# Mutating a nanobody against a HicA family toxin

The target was a bacterial HicA family toxin from a type II toxin-antitoxin system: MSKREKLLSRLQNSLNDVRFEEACKIAEWIDFKRKGGKGSHCTDAHEGENLLLNFQNRNSFIKPYQARQLLEMVEKYGRDQDLPD

The starting nanobody, numbered sequentially along its chain, was: QVQLQESGGGLVQAGGSLRLSCAVSGSGITILATDWYRQAPGKQRELVASLFDDGGTYYADSVKGRFTITRDNAKNTVYLQMNSLKPEDTAVYYCHAIIARGGDEINPSYYWGQGTQVTVSS

Folding the sequences together gives this model.
Amino acid sequence: MSKREKLLSRLQNSLNDVRFEEACKIAEWIDFKRKGGKGSHCTDAHEGENLLLNFQNRNSFIKPYQARQLLEMVEKYGRDQDLPD
Amino acid sequence: QVQLQESGGGLVQAGGSLRLSCAVSGSGITILATDWYRQAPGKQRELVASLFDDGGTYYADSVKGRFTITRDNAKNTVYLQMNSLKPEDTAVYYCHAIIARGGDEINPSYYWGQGTQVTVSS
Repeated sequence: MSKREKLLSRLQNSLNDVRFEEACKIAEWIDFKRKGGKGSHCTDAHEGENLLLNFQNRNSFIKPYQARQLLEMVEKYGRDQDLPD
Repeated sequence: QVQLQESGGGLVQAGGSLRLSCAVSGSGITILATDWYRQAPGKQRELVASLFDDGGTYYADSVKGRFTITRDNAKNTVYLQMNSLKPEDTAVYYCHAIIARGGDEINPSYYWGQGTQVTVSS
């Protein structure tokens, strides 16, 4: 499986189990830029994309709906060359 | 079943103020986040402000310090207070909400209002 396919599978199988720091890193990998947030929040945007990714740190995890939004953006903008092994 | 109704738009002089309202109706819902977007003619729709269920907020740089998003929980109504308005704030403003129905936060639903026009004259 490609790196992108592995990441999509990871997210699809565990929407309740995405860590805050993981989500913020994935957003950066898919070229979302930090636009705001302090402490327990991470707010990122992508040029030309209307969807804002906002992650709230709730006991180390983000909310499932935030993970689903992240999954959608990985599907849209994720590229193997930008992702770690 | 779930409806978002905006109001409060209109014509205002530069430097003026407006307050937009978005009433969210429906039973068995939990509002996870509410947003205001705007779209000027010929432009892409852009995020203006967000209010999250823990009280956190986000503002686009172009409106930070001038706009304030708030919510009245008793009325399920979200407000956008817009101060020091500029002609470049002219747009149709849309309310948007992320809603868990029946407690389903894994597969939320997204709702848009129909939009309210804000026109700022110089």

All structures and effects on binding were predicted by computer, not measured.

## I98F

The binder's Ile98, in CDR3, lay against the target's helical Tyr65. With phenylalanine there, the design underperformed the starting nanobody in silico. No reliable binding pose emerged, so contacts could not explain the result, though a rigid ring may have been too bulky for the site.

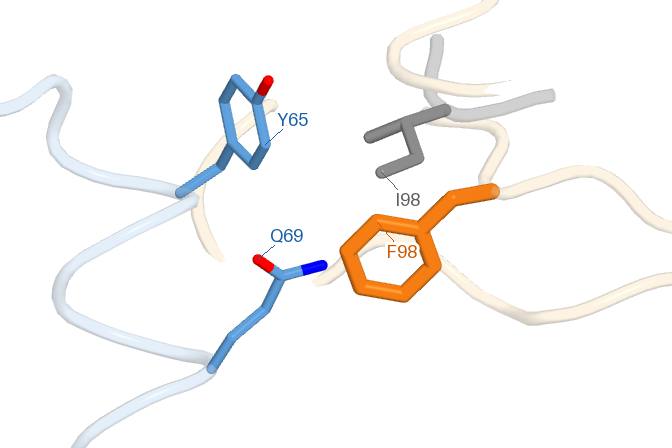
I98F beside the target's Tyr65 and Gln69, with the old side chain gray, the new one orange and target residues blue. Each close-up shows one of several predicted models, with close polar atoms joined by dashes; the text counts only contacts that most of the models share.

## F52T/G56Y

In CDR2, Phe52 rested on the target's Asn54, while Gly56 only grazed its His41. Mutated together, they gave a design that outperformed the start in silico and became the reference, the best so far.

Thr52 made little contact, but Tyr56 lay against the target's Gly37, His41 and Asn54 and hydrogen-bonded to the Gly37 backbone. A ring with a polar tip plausibly suited this partly polar surface, although the pair did not separate the two effects.

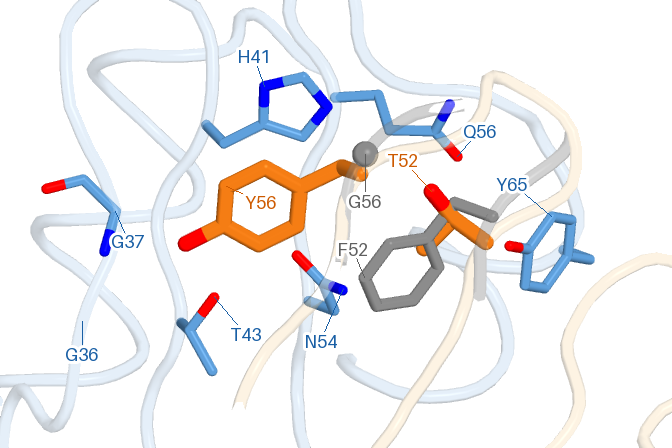
G56Y and F52T with the target's Gly37, His41, Asn54 and Gln56.

## Y56K/Y58T/N107Y

Tyr56 held the contacts just described, its CDR2 neighbor Tyr58 covered the target's Lys35, Thr43 and Leu52, and Asn107 in CDR3 hydrogen-bonded to the target's Arg68. In silico, the triple mutant underperformed the reference by a wide margin. Its pose was too uncertain to interpret, but removing two interface rings at once was a plausible cause.

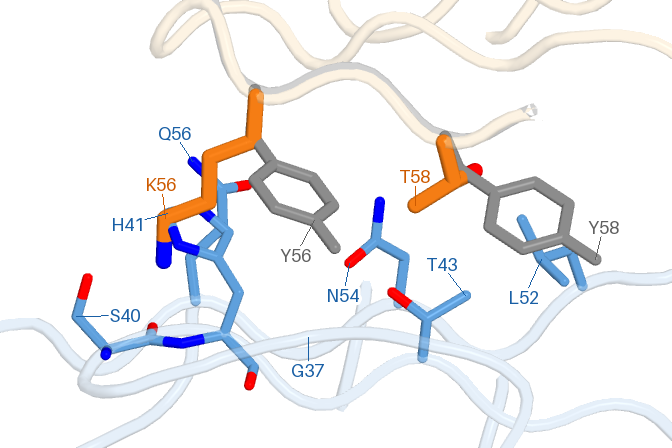
Y56K and Y58T, laid onto the reference's pose, near the target's Gly37, His41, Thr43 and Leu52.

## I106T

Ile106 in CDR3 touched the target's Pro64 and made a backbone hydrogen bond to Arg68. Threonine performed about as well in silico, and the reference was unchanged. Both contacts survived, perhaps because threonine is also branched near the backbone, though the binder's Asn107 lost its own bond to Arg68.

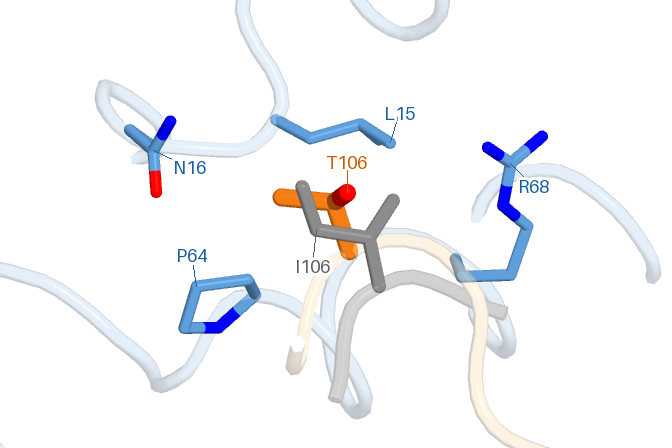
I106T near the target's Leu15, Pro64 and Arg68.

## T52L/D53I/D54E

Thr52 skimmed the target's Asn54 and Gln56. Beside it, Asp53 hydrogen-bonded to Gln56 and formed a salt bridge with the target's Lys63, while Asp54 bonded to His41 and Gln56. Changing all three produced a design that underperformed in silico.

Leu52 met the target's Asn54, and Glu54 formed salt bridges with its Arg58 and Lys63, but Ile53 made almost no contact. Both aspartates' hydrogen bonds were gone, and the binder's Tyr56 lost hold of Gly37 and Asn54. The new charge pairs apparently did not repay these losses.

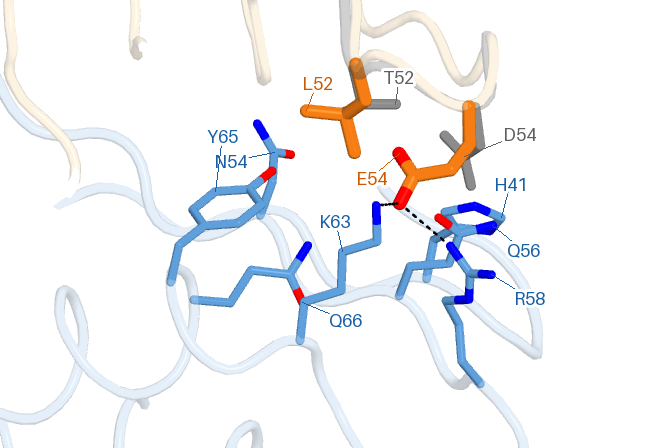
D54E and T52L among the target's Asn54, Gln56, Arg58 and Lys63.

## D54Y

Here Asp54, with its bonds to the target's His41 and Gln56, was replaced alone. The tyrosine design underperformed the reference in silico.

Tyr54 leaned on the target's Gln56 and Lys63 and bonded to Gln66, but the binder's Asp53 lost its bond to Gln56, and Tyr56 again left Gly37. Since Gly37 was also lost in the glutamate design, a short side chain at position 54 may help seat the whole loop.

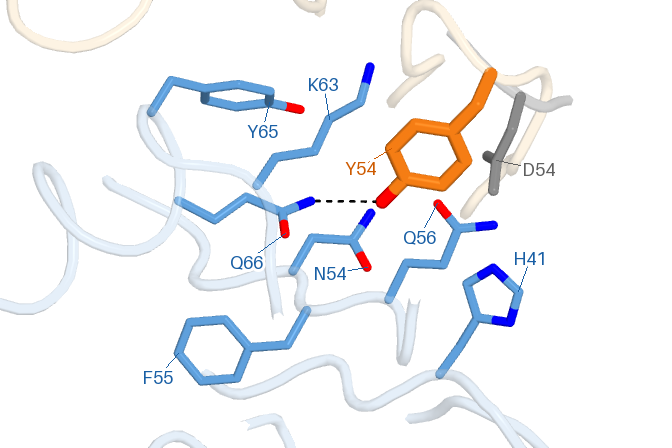
D54Y with the target's His41, Gln56, Lys63 and Gln66.

## L32F/Y110E

Leu32 in CDR1 sat against the target's Tyr65, and Tyr110 in CDR3 brushed its Gln69 and Glu72. In silico, this pair of mutations underperformed.

Phe32 still met Tyr65, Glu110 found no lasting partner, and the binder's framework Tyr37 no longer rested on the target's Asn50. Crowding at Tyr65 or repulsion from Glu72 could have been responsible, but neither mutation was isolated.

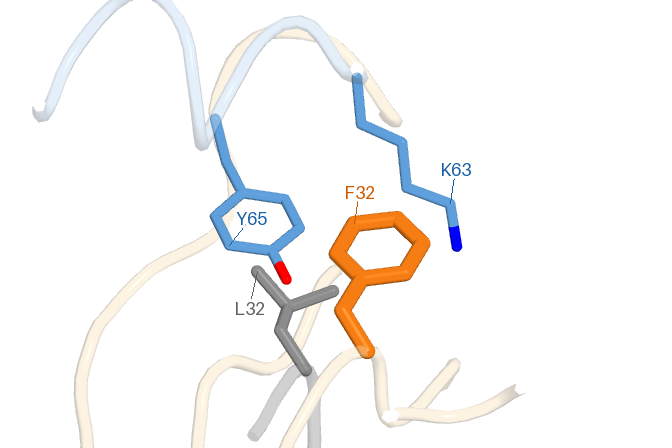
L32F beside the target's Lys63 and Tyr65.

## T52L/N107Y

Thr52 still made only glancing contact with the target's Asn54 and Gln56, while Asn107 bonded to Arg68. The double mutant outperformed the reference in silico and replaced it.

Leu52 fitted against both strand residues, Tyr107 lay against Arg68, and the binder's Tyr110 gained a hydrogen bond to Gln69. Meanwhile, its Tyr37 lost a bond to the target's Asn50 backbone, and Tyr56 lost contact with Asn54. Leucine may have filled a gap, and aromatic rings often pair well with arginine. Both mutations had appeared in underperforming combinations, which shows how companions can obscure a mutation's value.

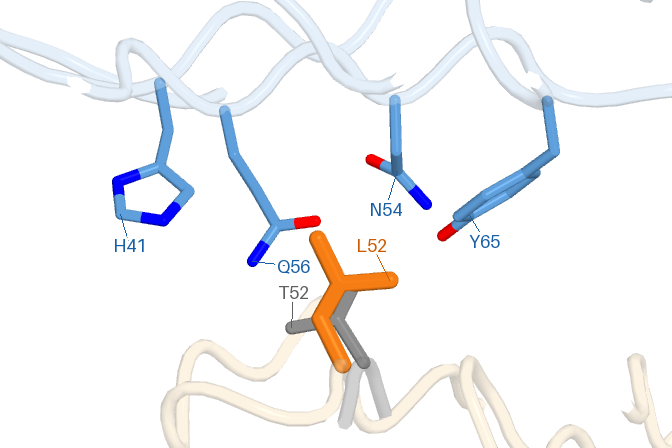
T52L with the target's Asn54 and Gln56.

## L52F

The binder's Leu52 spanned the target's Asn54 and Gln56. Restoring the original phenylalanine made the design underperform in silico. The ring kept Asn54 but missed Gln56, although the binder's Tyr37 regained its bond to the Asn50 backbone. Branched leucine probably fitted the strand better than a flat ring.

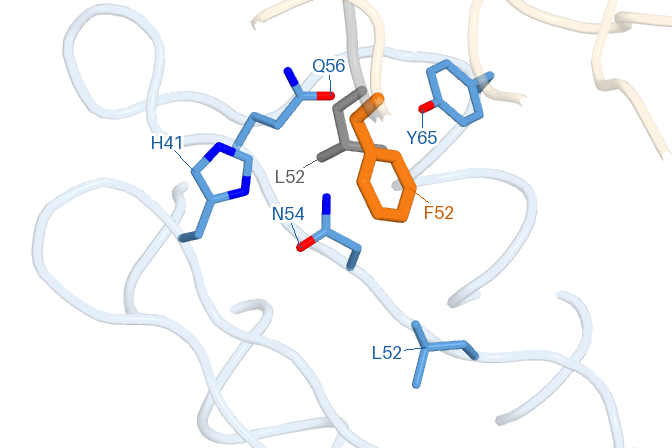
L52F near the target's His41, Asn54 and Gln56.

## Y56L/I106L

Tyr56 now lay against the target's Gly37 and His41 and hydrogen-bonded to Thr43 and the Gly37 backbone, while Ile106 touched Pro64. With leucine at both positions, the design underperformed in silico.

Leu106 kept Pro64 and made a backbone bond to Arg68, but Leu56 retained only His41. The likelier cost was at position 56, where a purely hydrocarbon side chain could not stand in for tyrosine's hydroxyl.

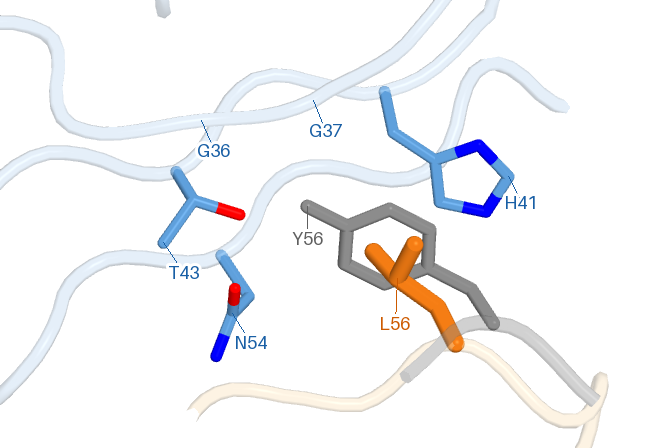
Y56L with the target's Gly37, His41 and Thr43.

## Y56S

This design changed only Tyr56, the binder's link to Gly37, His41 and Thr43. It underperformed heavily in silico. Ser56 touched just His41, and a regained bond from the binder's Tyr37 to the target's Asn50 did not compensate. Serine has a hydroxyl too, but presumably lacked the reach and surface that the ring supplied.

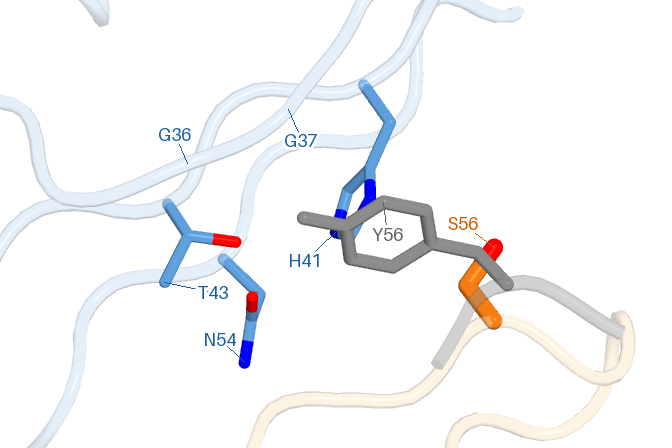
Y56S beside the target's Gly37, His41 and Thr43.

## A33E

Ala33 in CDR1 scarcely reached the target's Tyr65. Glutamate outperformed it in silico, and this design became the reference.

Glu33 both lay against Tyr65 and hydrogen-bonded to it. The longer side chain probably closed a gap, and a carboxylate is a good acceptor for a tyrosine hydroxyl. Because this mutation came alone, the predicted gain could be credited to it.

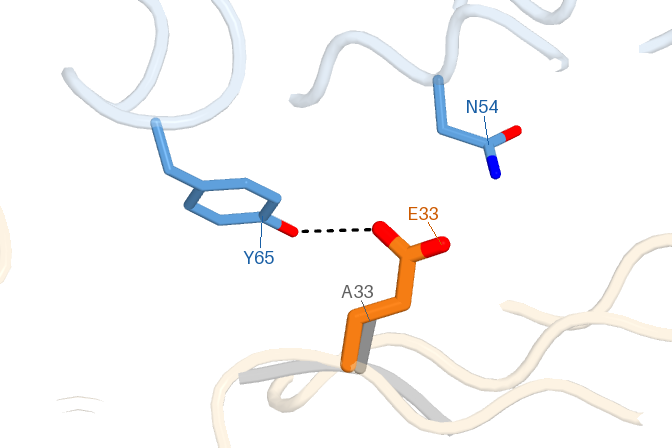
A33E with the target's Asn54 and Tyr65.

## L52F/Y56G

The binder's Leu52 covered the target's Asn54 and Gln56, and Tyr56 bridged Gly37, His41 and Thr43. Returning both to their starting residues gave a design that greatly underperformed in silico.

The binder's Phe52 and Asp54 picked up contact with His41, but Gly56 hardly touched the target and Tyr58 lost Lys35. A ring at position 52 apparently could not substitute for one at 56.

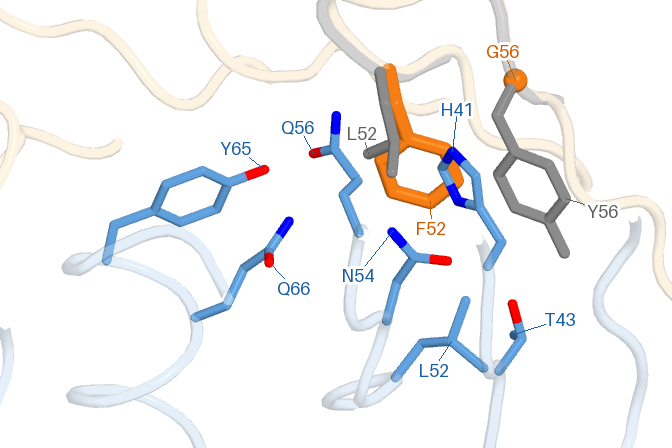
L52F and Y56G among the target's His41, Thr43, Asn54 and Gln56.

## L32F/L52Q/Y56N

These mutations replaced Leu32 at the target's Tyr65, Leu52 at its Asn54 and Gln56, and Tyr56 at its Gly37, His41 and Thr43. The reference far outperformed the resulting design in silico.

Phe32 stayed on Tyr65, and Gln52 kept both partners while adding a bond to the Asn54 backbone. The binder's Glu105 also gained a backbone bond with Tyr65. However, Asn56 held only His41, and Glu33 lost its bond to Tyr65. Losing Tyr56 could have sufficed, so the design said little about glutamine at position 52.

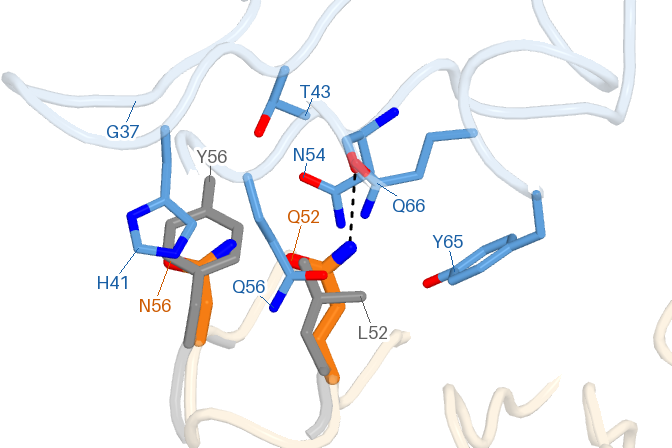
L52Q and Y56N near the target's Gly37, His41, Asn54 and Gln56.

## I106T

In the current reference, Ile106 touched only the target's Pro64. Threonine was again roughly level with it in silico and was not kept. It made the same contact, suggesting that this spot did not need isoleucine's extra hydrophobic bulk.

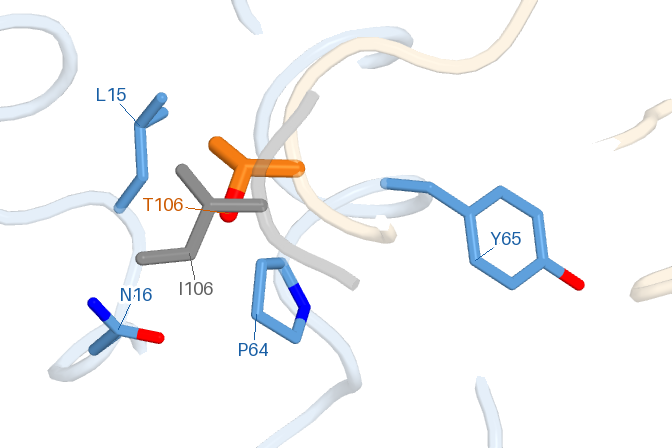
I106T with the target's Leu15, Asn16 and Pro64.

## S50R/I106T/Y110N

Ser50 in CDR2 sat at the fringe of the target's Leu52 and Asn54, Ile106 met Pro64, and Tyr110 lightly brushed Tyr65 and Gln69. In silico, the combination outperformed the reference and took its place.

Arg50 hydrogen-bonded to the target's Asn54 and Leu52 backbone, and Thr106 touched Leu15 and Pro64 and made a backbone bond to Arg68. Asn110 had no stable contact, and Tyr58 lost the target's Lys35. Since I106T alone had been neutral, arginine's long reach and hydrogen-bond donors offered an attractive explanation, but S50R was not tested separately.

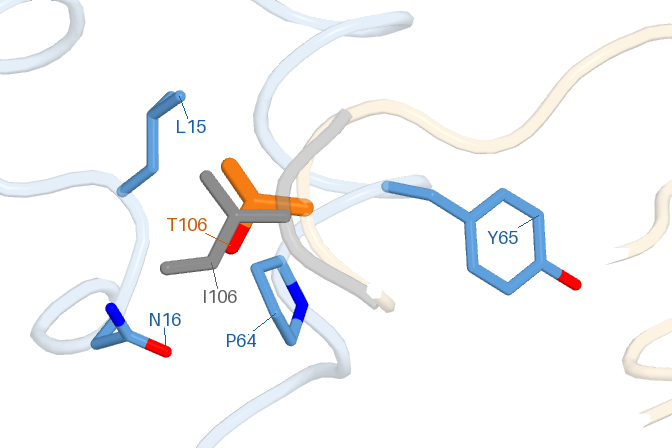
I106T beside the target's Leu15, Asn16 and Pro64.

## Y56S

With Arg50 and Glu33 now present, Tyr56 still engaged the target's Gly37, His41 and Thr43. Serine once more underperformed by a large margin in silico. It kept only His41, so the contacts added elsewhere did not seem to make the tyrosine dispensable.

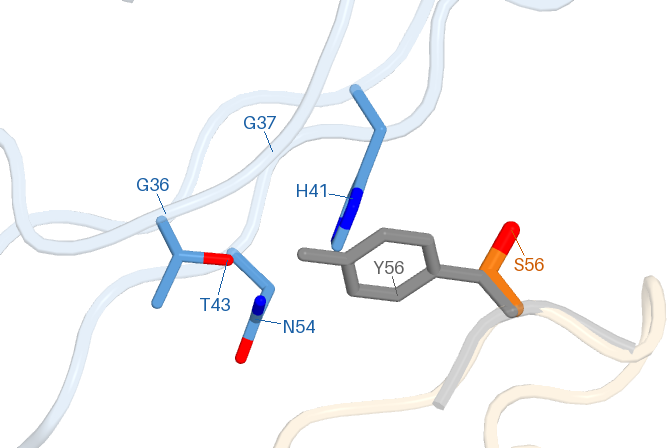
Y56S near the target's Gly36, Gly37, His41 and Thr43.

## Y58R

The binder's Tyr58 lay across the target's Thr43 and Leu52. Swapping it for arginine caused the design to underperform severely in silico.

Arg58 kept Thr43, met Lys35 and bonded to that residue's backbone, but it left the target's Leu52. The binder's own Leu52 also lost the target's Asn54. The ring probably covered this hydrophobic patch better, and a positive charge near Lys35 may have added to the cost.

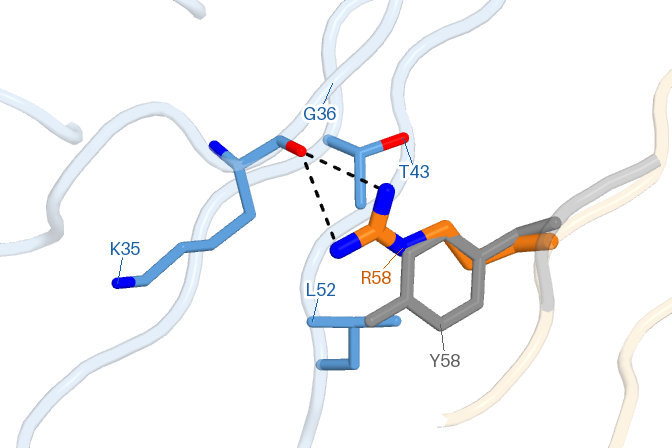
Y58R with the target's Lys35, Thr43 and Leu52.

## The resulting design

The best design overall carried A33E/S50R/F52L/G56Y/I106T/N107Y/Y110N. It far outperformed the start in silico, and its interface was predicted with confidence.

Its sequence was: QVQLQESGGGLVQAGGSLRLSCAVSGSGITILETDWYRQAPGKQRELVARLLDDGYTYYADSVKGRFTITRDNAKNTVYLQMNSLKPEDTAVYYCHAIIARGGDETYPSNYWGQGTQVTVSS

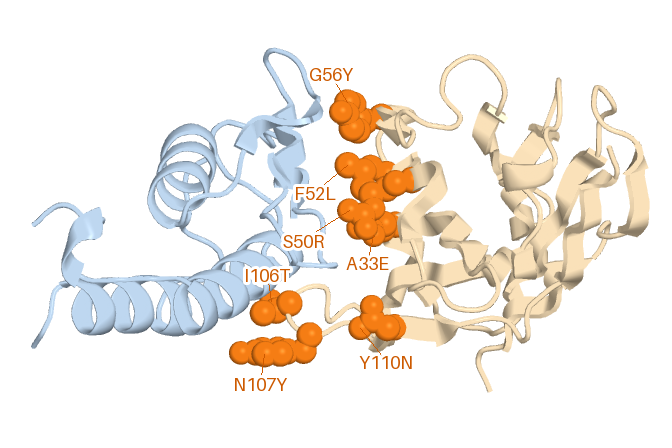
The whole final complex, with the target pale blue, the binder pale orange and side chains that differ from the start as orange spheres.

## What this target wants from a binder

The predictions favored a CDR2 fitted closely to the target's strands and adjoining loops. The clearest preference was for tyrosine at binder position 56, supplying a ring against Gly37 and His41 and hydrogen bonds to Gly37 and Thr43. Tyrosine was also favored at 58, over the target's Thr43 and Leu52, the latter shared with framework Leu47. Leucine suited position 52, aspartates at 53 and 54 met the target's His41, Gln56 and Lys63, and Arg50 bonded to the strand, though its own contribution remained uncertain.

Around the target's Tyr65, the predictions favored the nonaromatic Leu32, Ile98 and Pro108, with Glu33 adding a hydrogen bond. Tyr107 lay against the target's Arg68, position 106 accepted isoleucine or threonine, and the best design needed no steady contact from 110.

The predictions argued against removing either CDR2 tyrosine, enlarging Asp54, or putting phenylalanine at 52 or 98. New hydrogen bonds and salt bridges did not rescue designs that gave up these well-fitted contacts.